# Substitutions in a minibinder against SigW

The target was the ECF RNA polymerase sigma factor SigW from Pirellulaceae.

Target sequence: MLPSKSERLVELLSQHHDSLYRYIFSLVGNAHDARDVLQETSFALYEKWDQFDSSRPFLPWAYKFAYIHVLKWRAARAKHCPTLDADVIELLAVERQQEESQLAARLDVLENCLSQLPDKDRELVQDRYFRGITPDELVDHRRTSRRTLFRELQRVRHLLMACIERKLQQDPEPA

Starting binder: MSEIEQLREELLSVVNRFENQPSSSDVYIKTFLELKSIVDKLEALGDDEGDKLAEAVFQFIVYVAATLNR

The two are predicted to dock like this:
């Protein structure tokens, strides 16, 4: 007899509680806030449980909601957002591929837009936003000023966002 | 309420709606455009707090584009 969906979620949360907690703690930096974010994450997982495909890994799916709730926590408190690293991106990519075949095709939007950036601009985006190199480290490594660095980051963000916008608006309707 | 506090509230509203809506092309496009508008406004403030939050919002845009763009 298979467990109900609610029983299955409770089992998965029990099995993976420490992994989720450690992930959230590494991003928020203290036990009190990490517990609060974990509670919000767990509630979101329960509300979205119908979206979980039990043939796929739980942690990549759960980490998506954990990251969302870390972002909400940081935005509400005007704190620095954690860096989205390559391990999180790979976990999210695995979850996306298992959800739908069309998701794999849409993952190419981000990679396509990154590949269209000039090499220097792509490296800047990858260093800052995917490898987590801080602005102070980038100023040192690139031998530039903070003012120049932030101007370049703004320019590159706008280039990438414009490419993504174009691609998203093309997706809805070939039929 | 300060302009950055207003933008922080706007961000929370966008993220909440995105999390609570069924996935669809319209939701993705609307969310992306709302987040892009927030980034533009935060950058226009010209201060460190605005720039730091703009980077956080941009990371969420990348997350939306990579995770929920289908």
């Amino acid at each position: 007899m298979l467990p109900s969906k609610s029983e299955r979620l409770v089992e998965l949360l029990s099995q993976h509680h420490d992994s989720l907690y450690r992930y959230i703690f590494s991003l928020v930096g203290n036990a009190h806030d990490a517990r609060d974010v974990l509670q919000e994450t767990s509630f979101a997982l329960y509300e979205k449980w119908d979206q979980f495909d039990s043939s796929r890994p739980f942690l990549p799916w759960a980490y998506k909601f954990a990251y969302i709730h870390v972002l909400k926590w940081r935005a509400a408190r005007a704190k620095h957002c954690p860096t989205l690293d390559a391990d999180v991106i790979e976990l999210l990519a695995v979850e996306r591929q298992q959800e739908e075949s069309q998701l794999a095709a849409r993952l190419d939007v981000l990679e396509n837009c990154l590949s269209q950036l000039p090499d220097k601009d792509r490296e800047l985006v990858q260093d800052r936003y995917f490898r987590g190199i801080t602005p102070d480290e980038l100023v040192d490594h690139r031998r530039t000023s903070r003012r120049t660095l932030f101007r370049e980051l703004q320019r590159v963000r706008h280039l990438l966002m414009a490419c993504i916008e174009r691609k998203l608006q093309q997706d809805p309707e070939p039929a | 309420m300060s302009e950055i506090e207003q933008l922080r509230e706007e961000l929370l509203s966008v993220v909440n709606r995105f999390e609570n809506q069924p996935s669809s092309s319209d939701v993705y496009i609307k969310t992306f455009l709302e987040l892009k508008s927030i980034v533009d406004k935060l950058e226009a403030l010209g201060d460190d707090e605005g720039d730091k939050l703009a980077e956080a919002v941009f990371q969420f845009i990348v997350y939306v584009a990579a995770t929920l763009n289908r």

All structures and binding outcomes described here were predicted by computer, and none was measured.

## K52E

The substitution K52E, in binder helix 3, left computed binding about level with the starting design, which remained the current lead. K52 had only grazed target H80, and E52 did the same at C81. Such marginal contact probably explained why a charge reversal mattered so little.

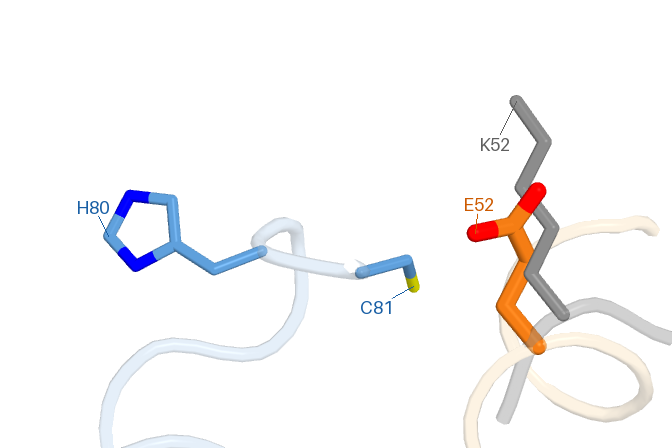
K52E, with the old side chain in gray, the new one in orange and target H80 and C81 in blue. Dashes in these pictures mark polar contacts in a single prediction; a bond that most other predictions lack is treated as absent in the text.

## Q59M and Y63L

With Q59M and Y63L together in helix 3, computed binding went down. Binder Q59 had rested against target Y129, and binder Y63 against target Y67 and L92. The mutant traded an amide and an aromatic ring for aliphatic side chains, but it could not be placed reliably on the target, and neither substitution could be blamed alone.

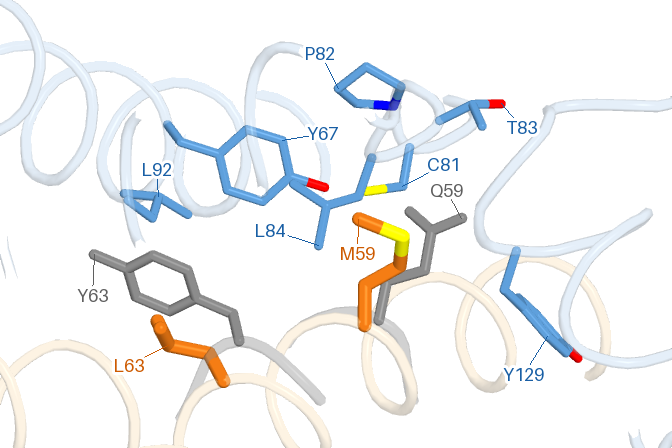
Q59M and Y63L laid onto the earlier design's pose, near target Y67, L92 and Y129.

## L11V and E55R

Pairing L11V in helix 1 with E55R in helix 3 sent computed binding down. Binder L11 had touched target A75, while E55 had made a salt bridge to target R128 and a hydrogen bond to Y129. An arginine facing R128 would plausibly be repelled, although the mutant's pose was uncertain and L11V may have contributed.

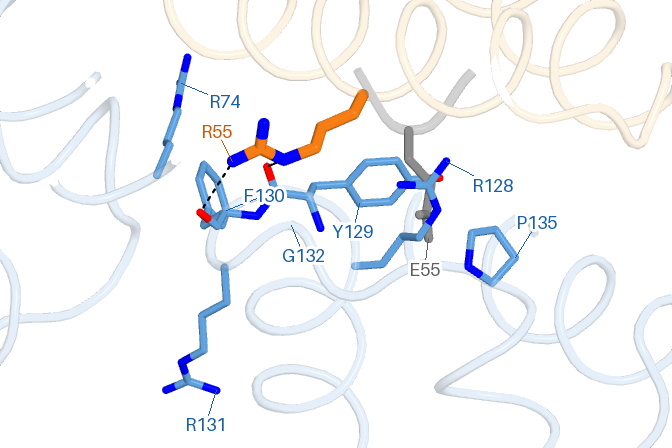
E55R with nearby target residues, including R128 and Y129.

## Q59T

Computed binding went down with Q59T alone, in helix 3. The glutamine had lain against target Y129, and no dependable pose emerged for the mutant. Threonine, being shorter and branched near the backbone, may have reached the ring less easily or suited the helix less well.

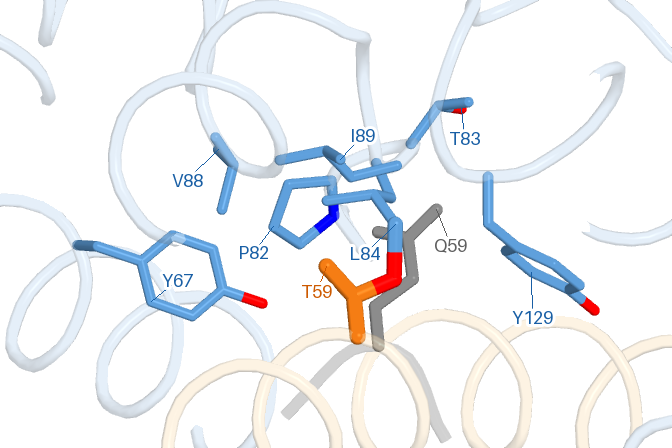
Q59T among target residues including Y67, L84 and Y129.

## V62M

V62M, in helix 3, moved computed binding up, and this mutant became the current lead. Valine had contacted target L110 and F130; methionine kept both and also reached Y129. The pose shifted, and binder A65 met target V109. The longer, flexible side chain probably filled this hydrophobic patch more completely.

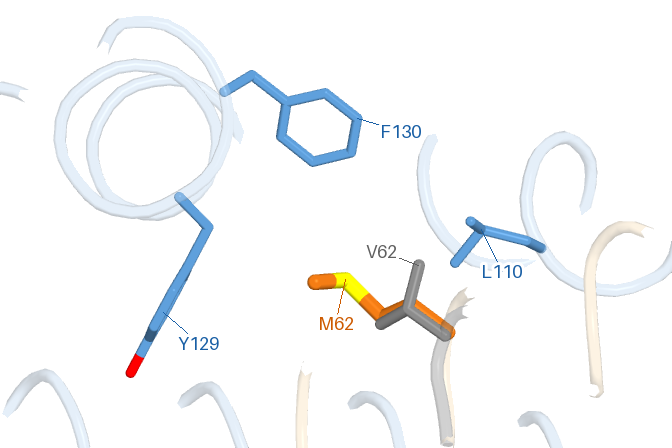
V62M beside target L110, Y129 and F130.

## F58V

When F58V was added to helix 3 of the V62M lead, computed binding went down sharply. The phenylalanine had nestled among target Y129, R157, L160 and M161. The mutant had no trustworthy pose, but valine seemed too small to span the surface that the ring had covered.

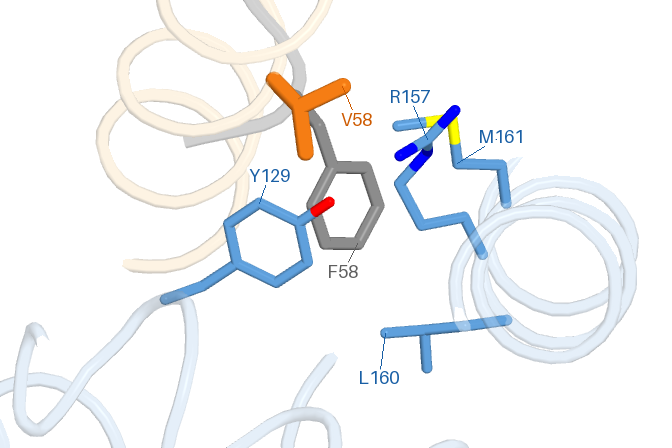
F58V with target Y129, R157, L160 and M161.

## E55D

The helix 3 substitution E55D took computed binding down. In the current lead, E55 formed salt bridges with target R128 and R157 and a hydrogen bond with Y129. Aspartate still paired with R128 and touched Y129, but lost the R157 bridge and the hydrogen bond, suggesting that reach mattered as well as charge.

The binder also shifted, losing the contacts of its I29, M62 and A65 with target L168, Y129 and V109, respectively. New contacts, including a salt bridge from binder D48 to target R146, evidently did not compensate.

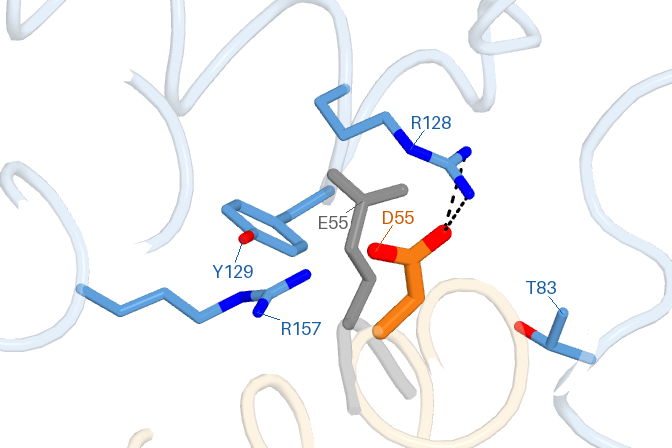
E55D near target R128, Y129 and R157, with the old binder laid onto the new pose.

## F32Y

F32Y, in helix 2, drove computed binding far down. F32 had sat against target M161, I164, E165 and L168, and the mutant could not be positioned with confidence. Tyrosine adds only a hydroxyl, so this largely nonpolar site probably lacked either the room or a well-placed hydrogen-bond partner for it.

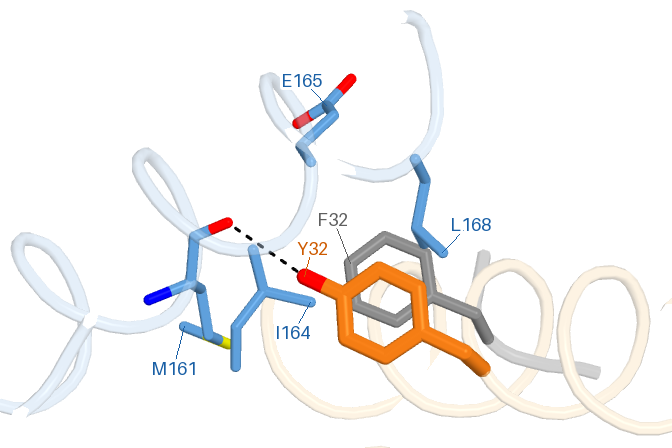
F32Y against target M161, I164, E165 and L168.

## R8F and F58D

For the mutant combining R8F in helix 1 with F58D in helix 3, computed binding went down steeply. In the current lead, R8 touched target A78 and F58 occupied the site lined by target Y129, R157, L160 and M161. No reliable pose resulted. Putting a charge in place of the ring was the likelier cause, given F58V, but R8F was never tested alone.

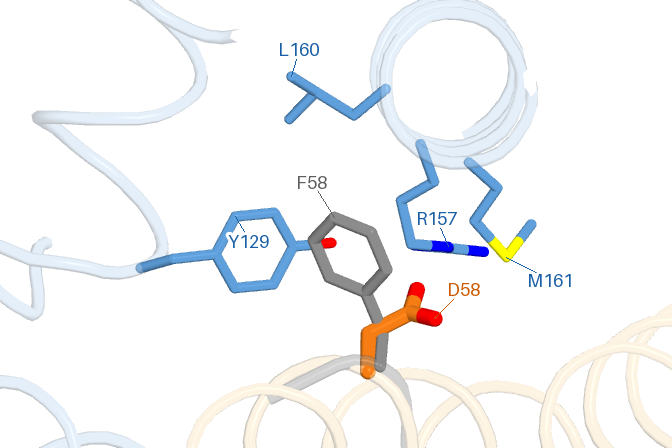
F58D laid onto the earlier design's pose, with target Y129, R157, L160 and M161.

## E49F

Computed binding went down after E49F in helix 3. Glutamate had scarcely reached target A78, whereas phenylalanine settled against A78 and P82. Binder K36 also gained a salt bridge to target E165, while binder A65 lost target V109. With contacts mostly gained, the structure did not clearly explain the decline.

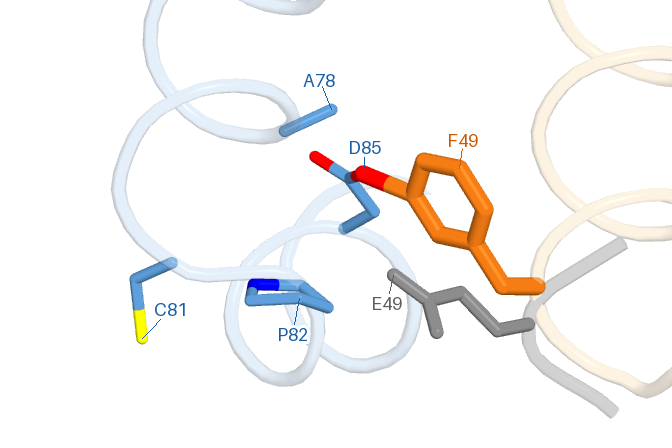
E49F near target A78, C81, P82 and D85.

## R70F

R70F, at the binder's C-terminus, made no appreciable difference to computed binding and was not kept. Arginine had made only glancing contacts with target R56, A105, R106 and L107. In a shifted pose, phenylalanine leaned on target R106 and P172, loop residues that may have been too mobile to reward the packing.

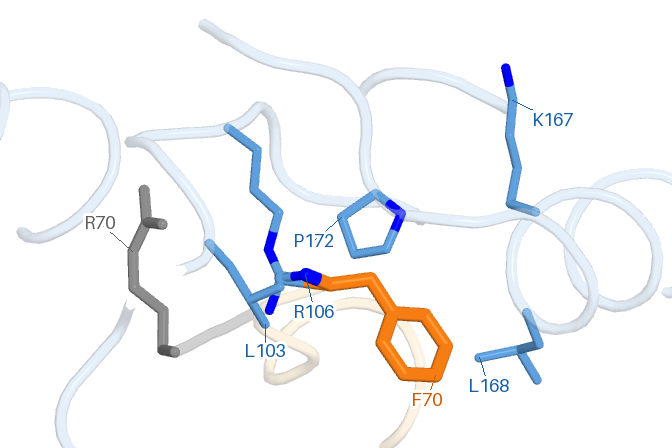
R70F near target R106 and P172, with the old binder laid onto the new pose.

## E43M

With E43M in helix 2, computed binding went down by a wide margin. E43 had lain against target Q154, formed a salt bridge with R157 and hydrogen-bonded to H158. The mutant's placement was unresolved, but an uncharged methionine presumably could not replace those polar interactions.

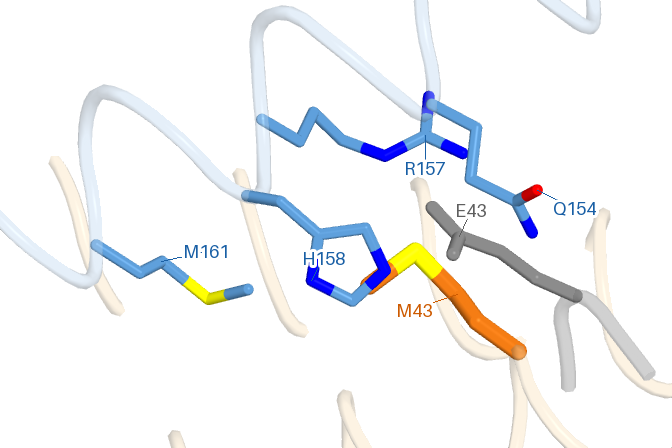
E43M with target Q154, R157, H158 and M161.

## D51E

Computed binding went up with D51E in helix 3, which joined V62M in the current lead. Aspartate had offered only a salt bridge to target R157. Glutamate retained it, hydrogen-bonded to Q154 and lay against F150, probably because of its extra methylene. The pose shifted too, and binder D48 paired with target R146.

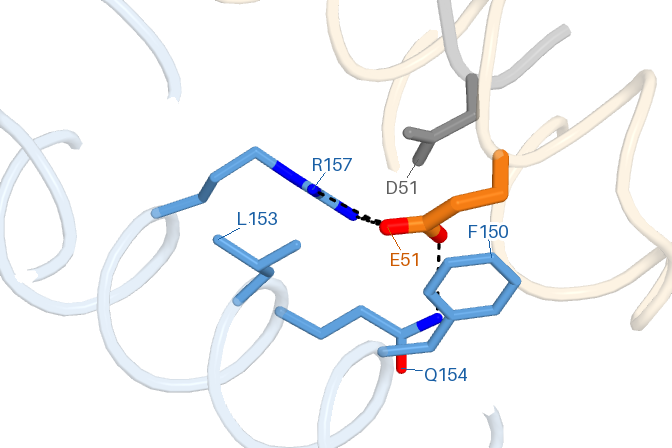
D51E beside target F150, L153, Q154 and R157.

## L68A

L68A, in the binder's C-terminal loop, brought computed binding up and was carried forward. Leucine had touched target L168. Alanine instead sat against target V109 and made a backbone-to-backbone hydrogen bond with it. Binder A65 gained a similar bond to V109, and binder I29 reached target Q169. The smaller side chain may have let the two main chains approach more closely.

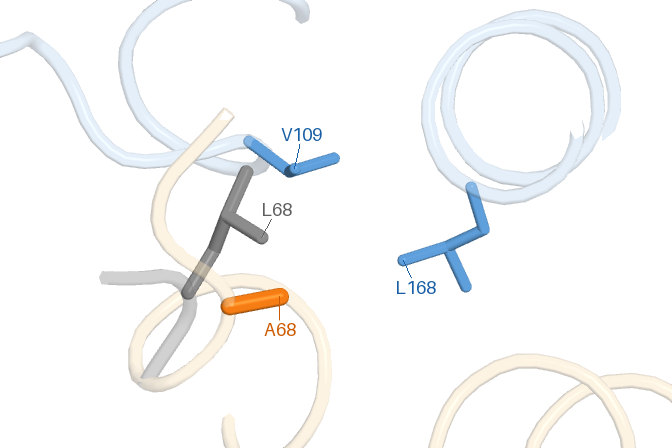
L68A with target V109 and L168.

## L11Y and I29V

Together, L11Y in helix 1 and I29V in helix 2 pushed computed binding up, and both were kept. Neither leucine nor tyrosine at position 11 held a consistent target contact here. V29 stayed on target L168 but no longer reached Q169. As the pose shifted, binder F18 lost its packing and backbone hydrogen bond with target R96. These changes did not explain the gain, and neither substitution could be credited separately.

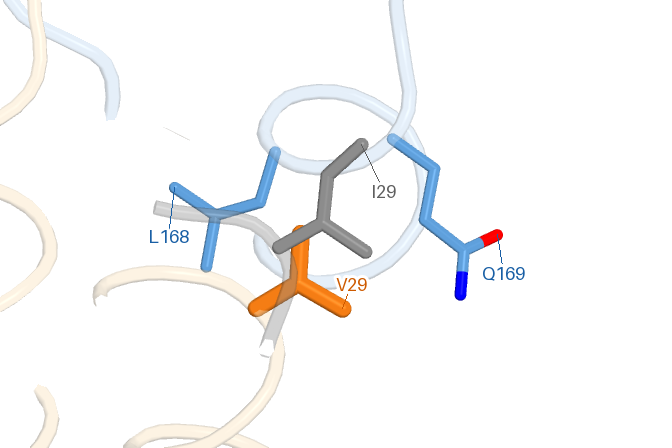
I29V beside target L168 and Q169.

## L11Y, I29V, D51E, V62M and L68A combined

The best design carried these five substitutions. Its computed binding was far above that of the starting design, and its interface was predicted with confidence.

Final binder: MSEIEQLREEYLSVVNRFENQPSSSDVYVKTFLELKSIVDKLEALGDDEGEKLAEAVFQFIMYVAATANR

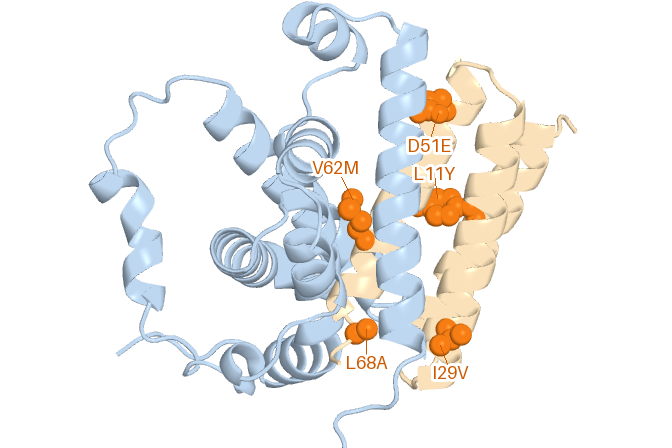
The whole final complex, with the target in pale blue, the binder in pale orange and side chains that differ from the start as orange spheres.

## What the predictions favored against SigW

Binder helices 2 and 3 and the C-terminal loop carried the final interface. At its hydrophobic center, the predictions favored phenylalanine at binder positions 32 and 58, both touching target M161, and methionine at 62, reaching target L110, Y129, F130 and L160. Glutamine at binder position 59, against target Y129, was preferred to threonine.

Beside that center, they favored glutamates: binder E43 facing target R157 and H158, E51 facing Q154 and R157, and E55 facing R128 and Y129. Glutamate outperformed aspartate at both 51 and 55, so length appeared to count. In the loop, a small residue at 68 accompanied backbone pairing with target V109.

The changes to avoid, by these predictions, were shrinking binder F58, adding a hydroxyl to F32 and making E43 nonpolar. Extra aromatic contact from binder positions 49 and 70 brought no computed benefit.